# Designing a minibinder against ribonuclease VapC

The target is a VapC ribonuclease from Bacteroidota. Its binding site is largely helical, running from Val41 to Gln48 and from Ile70 to Ala96, with a loop that includes Tyr86 and Leu91.

Target sequence: MDKKALILCDTNIIVDYFREDPTIRKELDHIGFDRLSISAVTEAELYQGMYKKETRATKELINKFSIIHIDKYISQRFTQLLFEYYGGRLLIGDAAIAATALDMDLQLYTRNTKDFKFIKGIRLYKPKTNKIPTGH

Starting binder, 71 residues: QFPLVPENVEDGEEAYAELERLVREMIELALKGKKEDRERIREIYREIIKIAAPPMYPFFRSLYELAMNML

Folding the sequences together gives this model.
Amino acid sequence: MDKKALILCDTNIIVDYFREDPTIRKELDHIGFDRLSISAVTEAELYQGMYKKETRATKELINKFSIIHIDKYISQRFTQLLFEYYGGRLLIGDAAIAATALDMDLQLYTRNTKDFKFIKGIRLYKPKTNKIPTGH
Amino acid sequence: QFPLVPENVEDGEEAYAELERLVREMIELALKGKKEDRERIREIYREIIKIAAPPMYPFFRSLYELAMNML
Repeated sequence: MDKKALILCDTNIIVDYFREDPTIRKELDHIGFDRLSISAVTEAELYQGMYKKETRATKELINKFSIIHIDKYISQRFTQLLFEYYGGRLLIGDAAIAATALDMDLQLYTRNTKDFKFIKGIRLYKPKTNKIPTGH
Repeated sequence: QFPLVPENVEDGEEAYAELERLVREMIELALKGKKEDRERIREIYREIIKIAAPPMYPFFRSLYELAMNML
């Protein structure tokens, strides 16, 4: 069986997919959901941030992704990042996502690359698809 | 109540800012390494848990444990 490397999506990528952003939908469809993952933290953020009428659709979307649960190793990496980048620009939410990507050796797909690119060892996923023509 | 790390939810911004402040204070106290700050770190941890969503608990437990070991 071909074991494919997972790509970790941050919460905004999933929100954009849900809202039918054509660039994000094209890219995630290109990657394939068997290669896509989100953190359990992202799962919780999606339920918190979506309207109650959207709960079923949100659950259906979340079920397409591999869910990465928080274990002691990811938690320890989170703590290491906070101390290493103390006084800088690493926010606790970004540290949680970065810790997951680093510990699991995943590429991180985010639109906010400036919030992560300074983290030693982080691998940022580069989109592969062309921008969807707007029909000018 | 899920005070996660939201990037653009207004209520989440207030919860996030408070978590950031509490985490910063805990790290500062841990870096000072003074045993008399142990109870203050415990208080900060209790406040973090009141705000944080349950999926974040393993992260903050790890932070708390290291901070206490540095004293």

The binder initially meets this site with helices 1 and 3. Each mutant is made from the current lead, the best design so far, and compared with it. All structures and outcomes here are computed, and none has been tested experimentally.

## Helix 1 and the N-terminal loop

What happens when the binder's glutamate 7 changes to proline and leucine 31 to arginine?

Prediction: The pair is expected to enhance affinity, and this mutant becomes the current lead. Loop residue Glu7 has no steady contact, whereas Pro7 packs against the target's Gln48 and Gly49, perhaps stiffening the loop. On helix 1, Arg31 keeps leucine's contacts with target Phe83 and Tyr86, although binder Leu63 loses target Leu82. Either change could supply the gain.

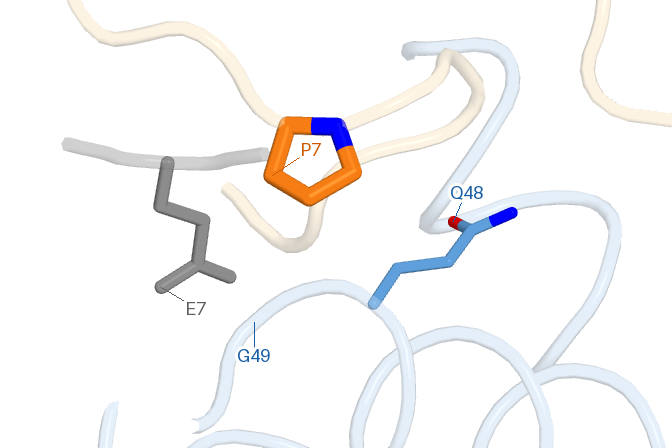
Glutamate 7 to proline beside target Gln48 and Gly49, with the old binder overlaid on the new pose; close-ups show old side chains gray, new ones orange and target residues blue. Here and below, any dashes link polar atoms that lie close in one sampled model; only those that persist from model to model count as bonds in the text.

How does helix 1 respond to glutamate 20 to alanine with isoleucine 27 to arginine?

Prediction: The mutant is predicted to bind far more weakly, with no reliable placement on the target. In the lead, Glu20 packs against target Leu91 and Ile92 and hydrogen-bonds to the Ile92 backbone, which alanine's side chain cannot do. Ile27 rests on target Leu82, Phe83 and Tyr86, a greasy patch probably ill suited to a charge.

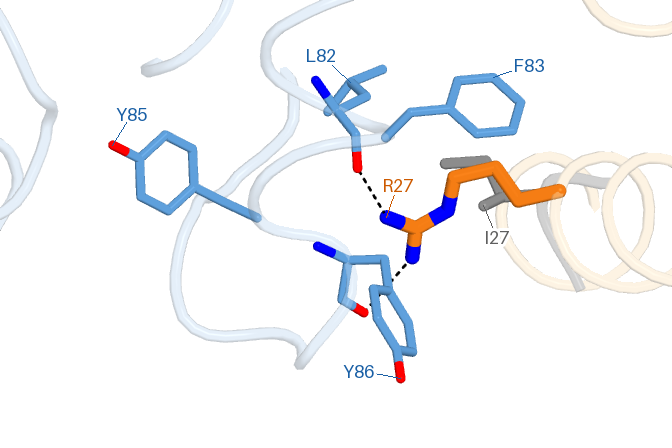
Isoleucine 27 to arginine near target Leu82, Phe83 and Tyr86.

What about valine 23 to asparagine and glutamate 28 to tyrosine, on the same helix?

Prediction: These changes are expected to reduce affinity. Asn23 still meets target Ile92, but sets a polar amide against hydrocarbon. Tyr28 only grazes target Tyr86, where Glu28 packs, so adding a ring yields no evident stacking.

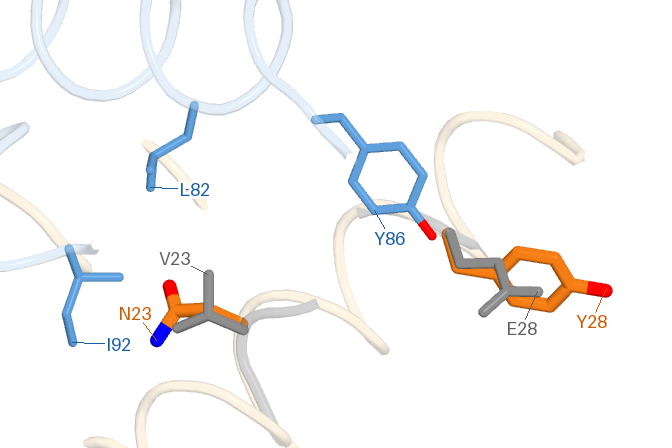
Valine 23 to asparagine and glutamate 28 to tyrosine, with target Leu82, Tyr86 and Ile92.

What follows from phenylalanine 2 to leucine with isoleucine 27 to threonine?

Prediction: Modelled affinity drops sharply, and no dependable complex emerges. The lead's Phe2, in the N-terminal loop, lies against target Thr11 and Glu45. Threonine keeps the branched shape of Ile27, but is smaller and brings a hydroxyl to a nonpolar patch.

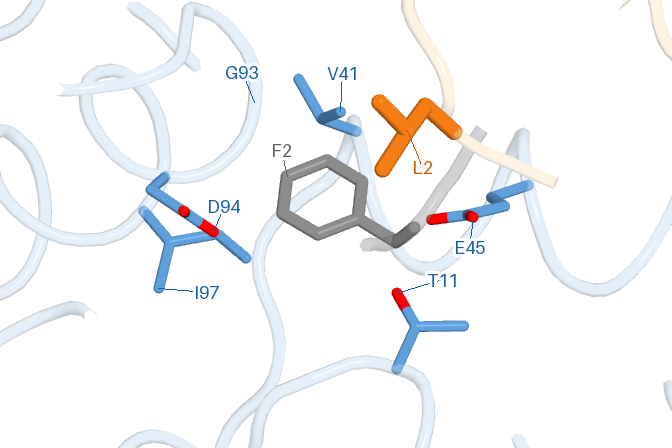
Phenylalanine 2 to leucine near target Thr11 and Glu45.

And if phenylalanine 2 to leucine is instead paired with tyrosine 16 to leucine?

Prediction: Computed affinity is about the same. Leu2 settles against target Val41, Thr42, Gly93 and Ile97, its backbone hydrogen-bonding to Glu45, while binder Pro3 gains target Val41 and Ala44. On helix 1, Tyr16 only brushes the target around Ile92, and Leu16 makes no steady contact. Since Leu2 is tolerated here, Thr27 is the likelier cause of the previous loss.

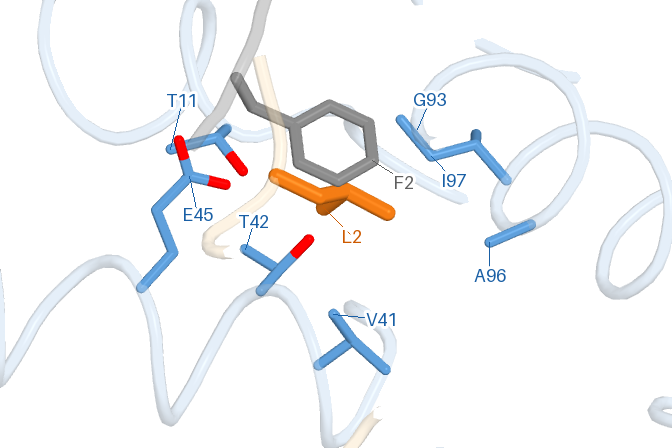
Phenylalanine 2 to leucine among target Val41, Thr42, Glu45, Gly93 and Ile97.

## Helix 3 and the contacts beside it

How does the binder fare with phenylalanine 2 to tyrosine and leucine 63 to aspartate?

Prediction: Binding is expected to be much weaker, and the binder's position becomes uncertain. Leu63, on helix 3, packs against target Phe83 and makes a backbone hydrogen bond to Thr79. Burying a carboxylate there would probably be costly, though the added hydroxyl at position 2 may also matter.

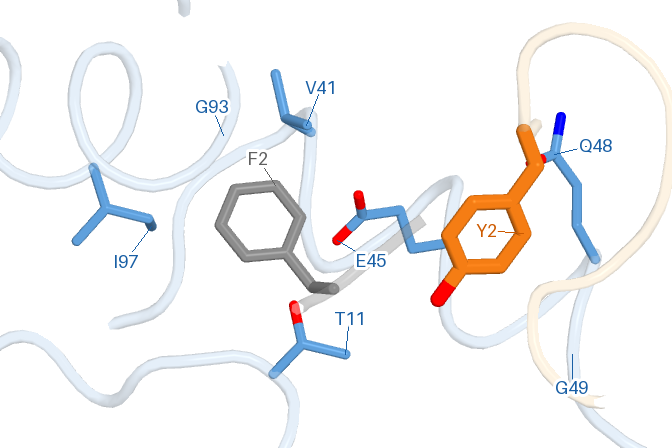
Phenylalanine 2 to tyrosine, overlaid on the lead's pose near target Thr11 and Glu45.

What is the effect of glutamate 20 to tryptophan with proline 58 to glutamine?

Prediction: A large reduction in affinity is expected. Trp20 still touches target Ile92, but loses glutamate's hydrogen bond to that backbone and its packing on Leu91. On helix 3, Gln58 meets target Ile70 as proline does, so the visible damage is at position 20.

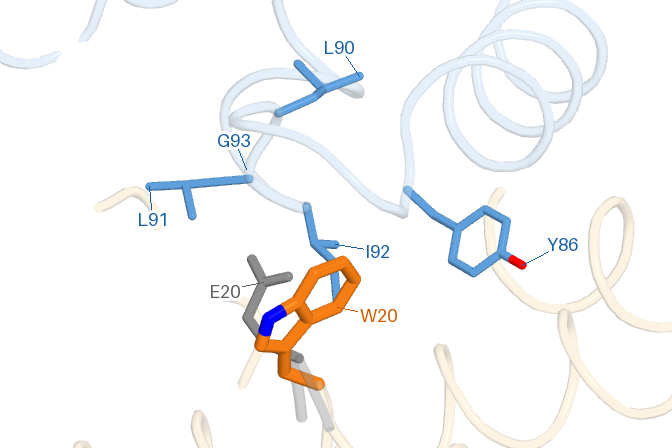
Glutamate 20 to tryptophan beside target Leu91 and Ile92.

Where do phenylalanine 2 to histidine and serine 62 to leucine leave the binder?

Prediction: It is predicted to bind much more weakly, without a trustworthy docked structure. Ser62, on helix 3, hydrogen-bonds to target Thr79 and the Ser75 backbone. Leucine has no hydroxyl and may crowd this spot, while histidine makes position 2 more polar. Their effects cannot be separated.

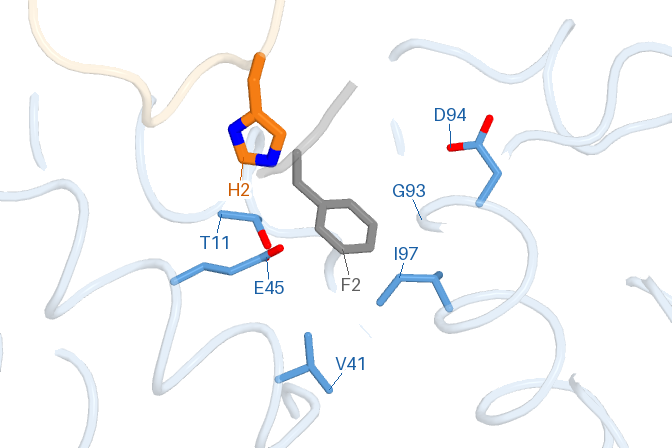
Phenylalanine 2 to histidine, overlaid on the lead's pose near target Thr11 and Glu45.

Suppose glutamate 20 to tryptophan comes with leucine 63 to alanine?

Prediction: Computed affinity falls steeply. Trp20 now spreads over target Leu82, Tyr86, Leu90 and Ile92, hydrogen-bonding to the backbone of Leu90 instead of Ile92. Ala63 stays on target Thr79 but no longer reaches Phe83. Binder Arg24 and Met56 also gain contacts, yet these apparently cannot replace what is lost.

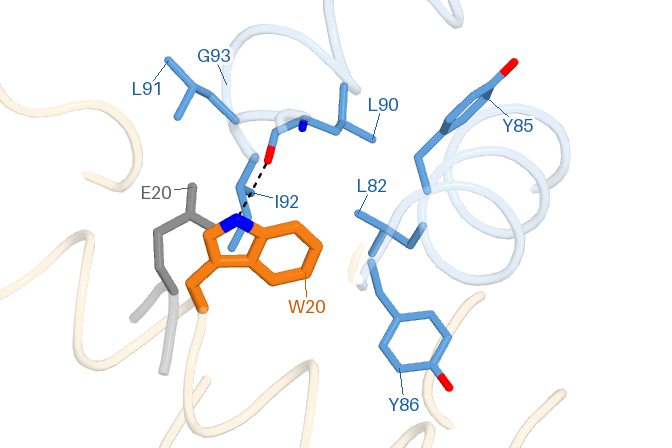
Glutamate 20 to tryptophan among target Leu82, Tyr86, Leu90 and Ile92.

What do phenylalanine 59 to threonine and methionine 70 to tryptophan do on helix 3?

Prediction: They are expected to reduce affinity greatly. Phe59 fills a hollow formed by target Val41, Ile70, Ile74, Ser75, Phe78 and Ala96. Thr59 hydrogen-bonds to Ser75 but packs only there and on Phe78, while Trp70 keeps methionine's contact with target Phe83. The binder shifts, and its Pro55, Met56 and Phe60 lose contacts, plausibly because the hollow is underfilled.

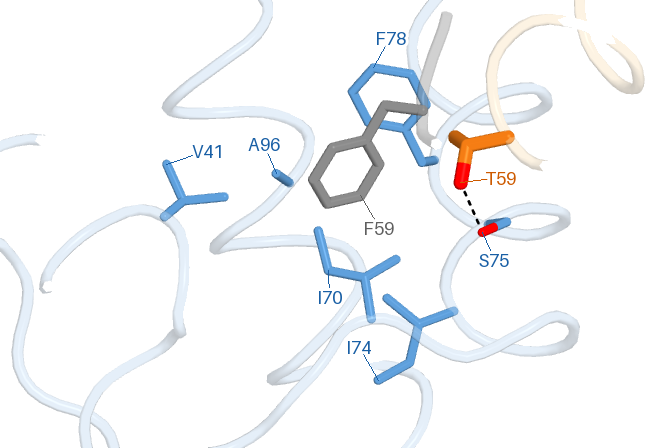
Phenylalanine 59 to threonine, with target Ile70, Ile74, Ser75, Phe78 and Ala96.

How about glutamate 20 to phenylalanine together with proline 58 to threonine?

Prediction: Much weaker binding is predicted, with no convincing arrangement of the two chains. A phenyl ring cannot reproduce Glu20's hydrogen bond to the target's Ile92 backbone. Threonine may also disturb position 58's fit against target Ile70.

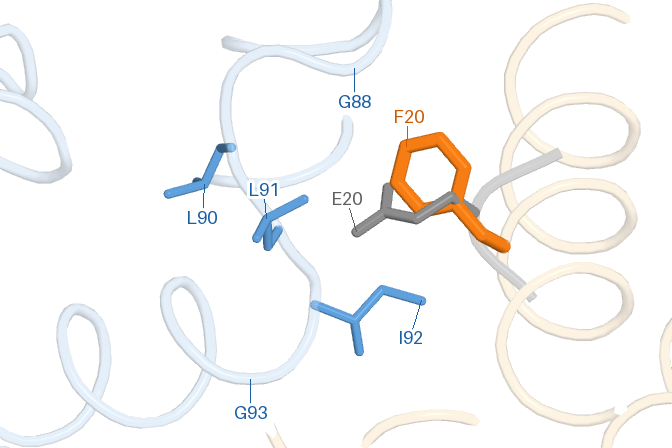
Glutamate 20 to phenylalanine near target Leu91 and Ile92.

What results from arginine 24 to isoleucine and leucine 63 to lysine?

Prediction: Expected affinity is far lower, and the binding mode is unresolved. Arg24, on helix 1, only skims the target's loop from Tyr86 to Leu91. The stronger suspect is Lys63, which, like aspartate, brings a charge to leucine's place against target Phe83.

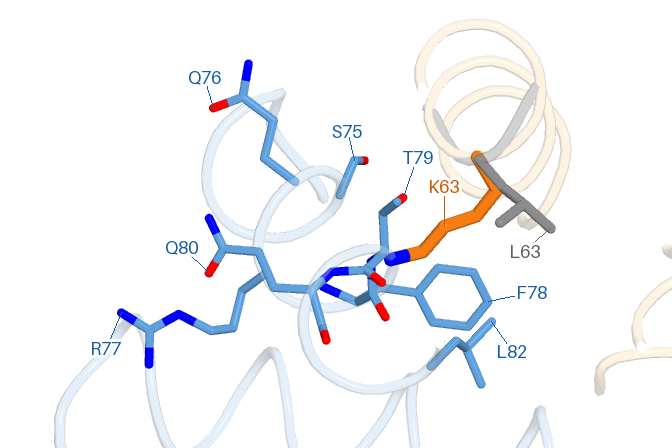
Leucine 63 to lysine, overlaid on the lead's pose near target Phe78, Thr79 and Leu82.

## The rim and center of the site

What if phenylalanine 2 to leucine accompanies arginine 31 to lysine?

Prediction: Modelled affinity is essentially unchanged. Leu2 trades phenylalanine's contacts for target Gly93, and binder Pro3 picks up target Val41. Lys31 lies against target Phe83 and Tyr86 just as arginine does, suggesting that either long side chain serves.

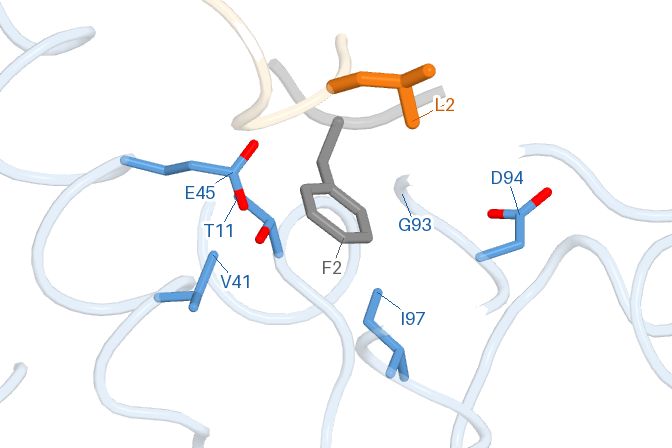
Phenylalanine 2 to leucine near target Thr11, Glu45 and Gly93.

How do glutamine 1 to serine and proline 55 to lysine compare?

Prediction: The mutant is predicted to bind about as tightly as the current lead. Neither residue at the binder's N-terminus holds a steady contact. On helix 3, Lys55 keeps proline's contact with target Ala44 but drops Val41, apparently at little cost.

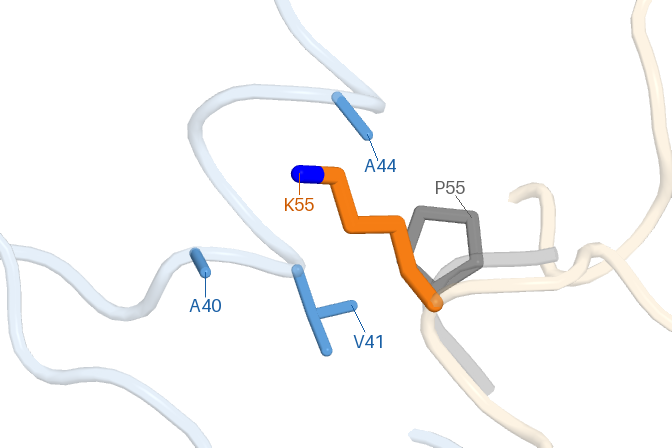
Proline 55 to lysine beside target Val41 and Ala44.

What comes of proline 58 to lysine and leucine 66 to lysine, both on helix 3?

Prediction: This mutant is predicted to bind more tightly and becomes the current lead, retaining Pro7 and Arg31. Lys58 preserves the packing on target Ile70 and adds a hydrogen bond to its backbone. Lys66 covers target Thr79 and Phe83 as leucine does, presumably with its hydrocarbon stem, and binder Leu63 regains target Leu82. The new bond may help, but neither change is tested alone.

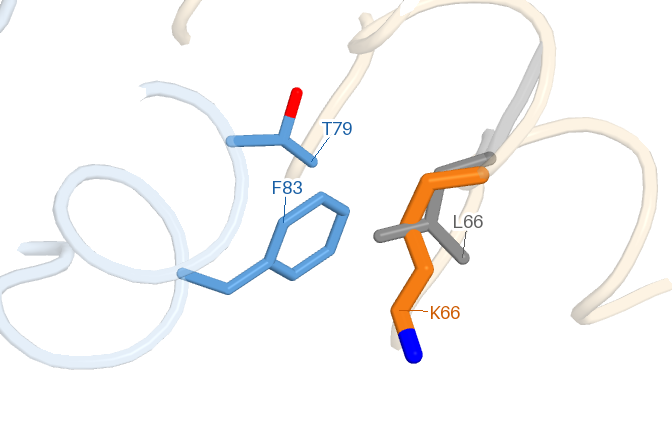
Leucine 66 to lysine against target Thr79 and Phe83.

What happens with methionine 56 to phenylalanine and phenylalanine 59 to valine?

Prediction: These helix 3 changes are expected to reduce affinity. Phe56 keeps target Val41 but loses methionine's contacts with Phe78 and Ala96. Val59 gains a backbone hydrogen bond to target Ser75, yet falls short of Ile74 and Ala96, and binder Lys58 loses its hydrogen bond. Moving the ring seems to leave the hollow poorly filled.

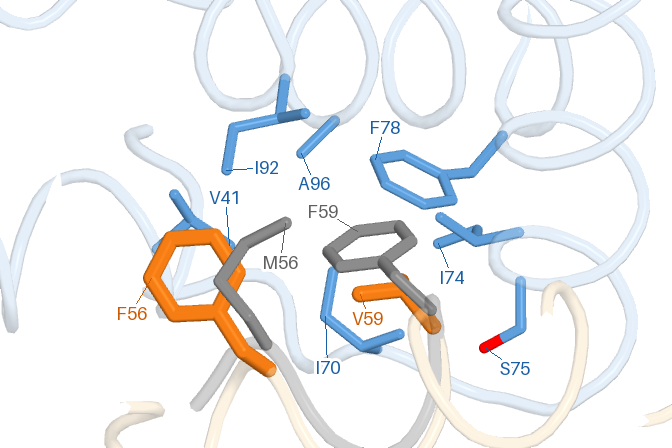
Methionine 56 to phenylalanine and phenylalanine 59 to valine, with target Val41, Ile74, Phe78 and Ala96.

How does the interface take glutamate 20 to aspartate with phenylalanine 60 to glutamine?

Prediction: Computed binding is far weaker. Asp20 keeps the charge but, one carbon shorter, hardly reaches target Ile92 and loses the hydrogen bond. Gln60, on helix 3, makes only glancing contact where phenylalanine packs on that same isoleucine. New hydrogen bonds from binder Arg24 and Arg31 to the target's backbone apparently fail to compensate.

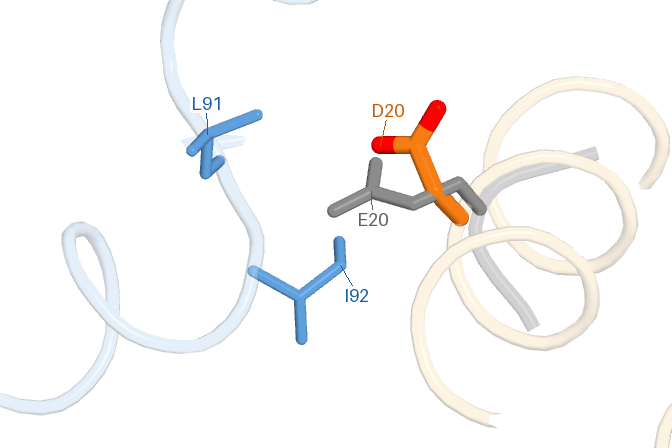
Glutamate 20 to aspartate near target Leu91 and Ile92.

What about leucine 4 to valine and proline 55 to alanine?

Prediction: Expected affinity stays roughly level. Loop residue Leu4 grazes target Val41, whereas Val4 packs on Ile92. Ala55 rests on target Val41, which proline only brushes in this lead. Binder Phe2 gains target Ala96 while Glu20 loses Leu91, and these exchanges seem to balance.

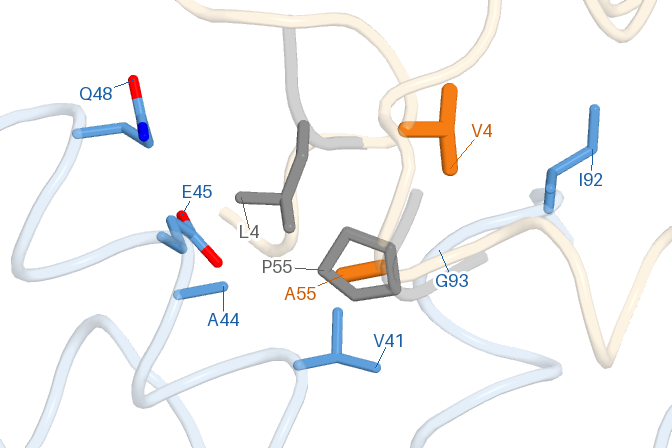
Leucine 4 to valine and proline 55 to alanine, with target Val41, Ala44 and Ile92.

What is the outcome of phenylalanine 59 to valine with leucine 63 to lysine?

Prediction: The pair is expected to reduce affinity severely, leaving no credible bound structure. Valine probably underfills the hollow by target Phe78, while lysine puts a charge where Leu63 covers target Leu82 and Phe83. The loss exceeds that of the earlier Val59 mutant, which points toward Lys63 without isolating it.

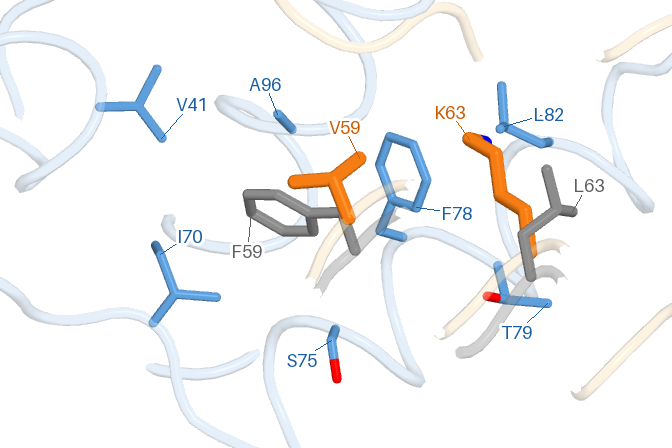
Phenylalanine 59 to valine and leucine 63 to lysine, overlaid on the lead's pose near target Phe78, Thr79 and Leu82.

## What this target wants

The best design carries Pro7, Arg31, Lys58 and Lys66. It is predicted to bind far more tightly than the starting binder, with a confidently modelled interface.

Final sequence: QFPLVPPNVEDGEEAYAELERLVREMIELARKGKKEDRERIREIYREIIKIAAPPMYKFFRSLYEKAMNML

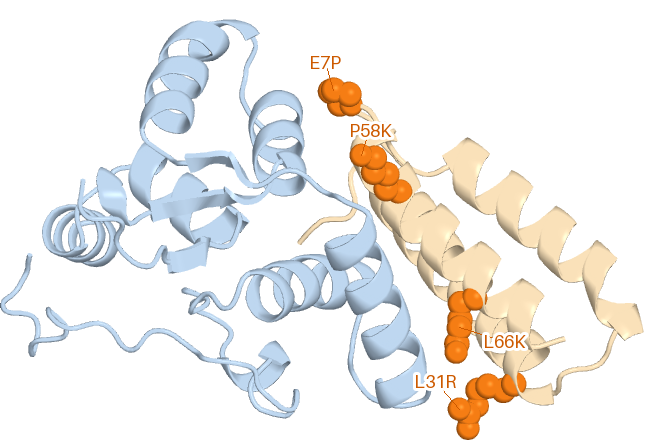
The final complex, with the target pale blue, the binder pale orange and side chains that differ from the start as orange spheres.

Because changes come in pairs, preferences at single positions are inferences. The predictions favor a nonpolar center on the binder: Phe59 in the hollow by target Phe78, with Met56 alongside; Ile27 and Leu63 against target Leu82 and Phe83; and Val23 and Phe60 on target Ile92. Shrinking these residues or making them polar accompanies weaker predicted binding.

They also favor polar side chains of the right length. Binder Glu20 reaches the target's Ile92 backbone, and every mutant replacing it, even with aspartate, fares much worse. Small Ser62 suits target Ser75 and Thr79, and Glu28 appears worth keeping beside target Tyr86.

At the rim, the predictions favor Pro7 by target Gln48 and long, positively charged side chains at binder positions 31, 58 and 66, while positions 1, 4, 16 and 55 look permissive and position 2 accepts leucine. Avoid charge at 27 or 63, a small residue at 59, and extra bulk that sacrifices the hydrogen bonds at 20 or 62.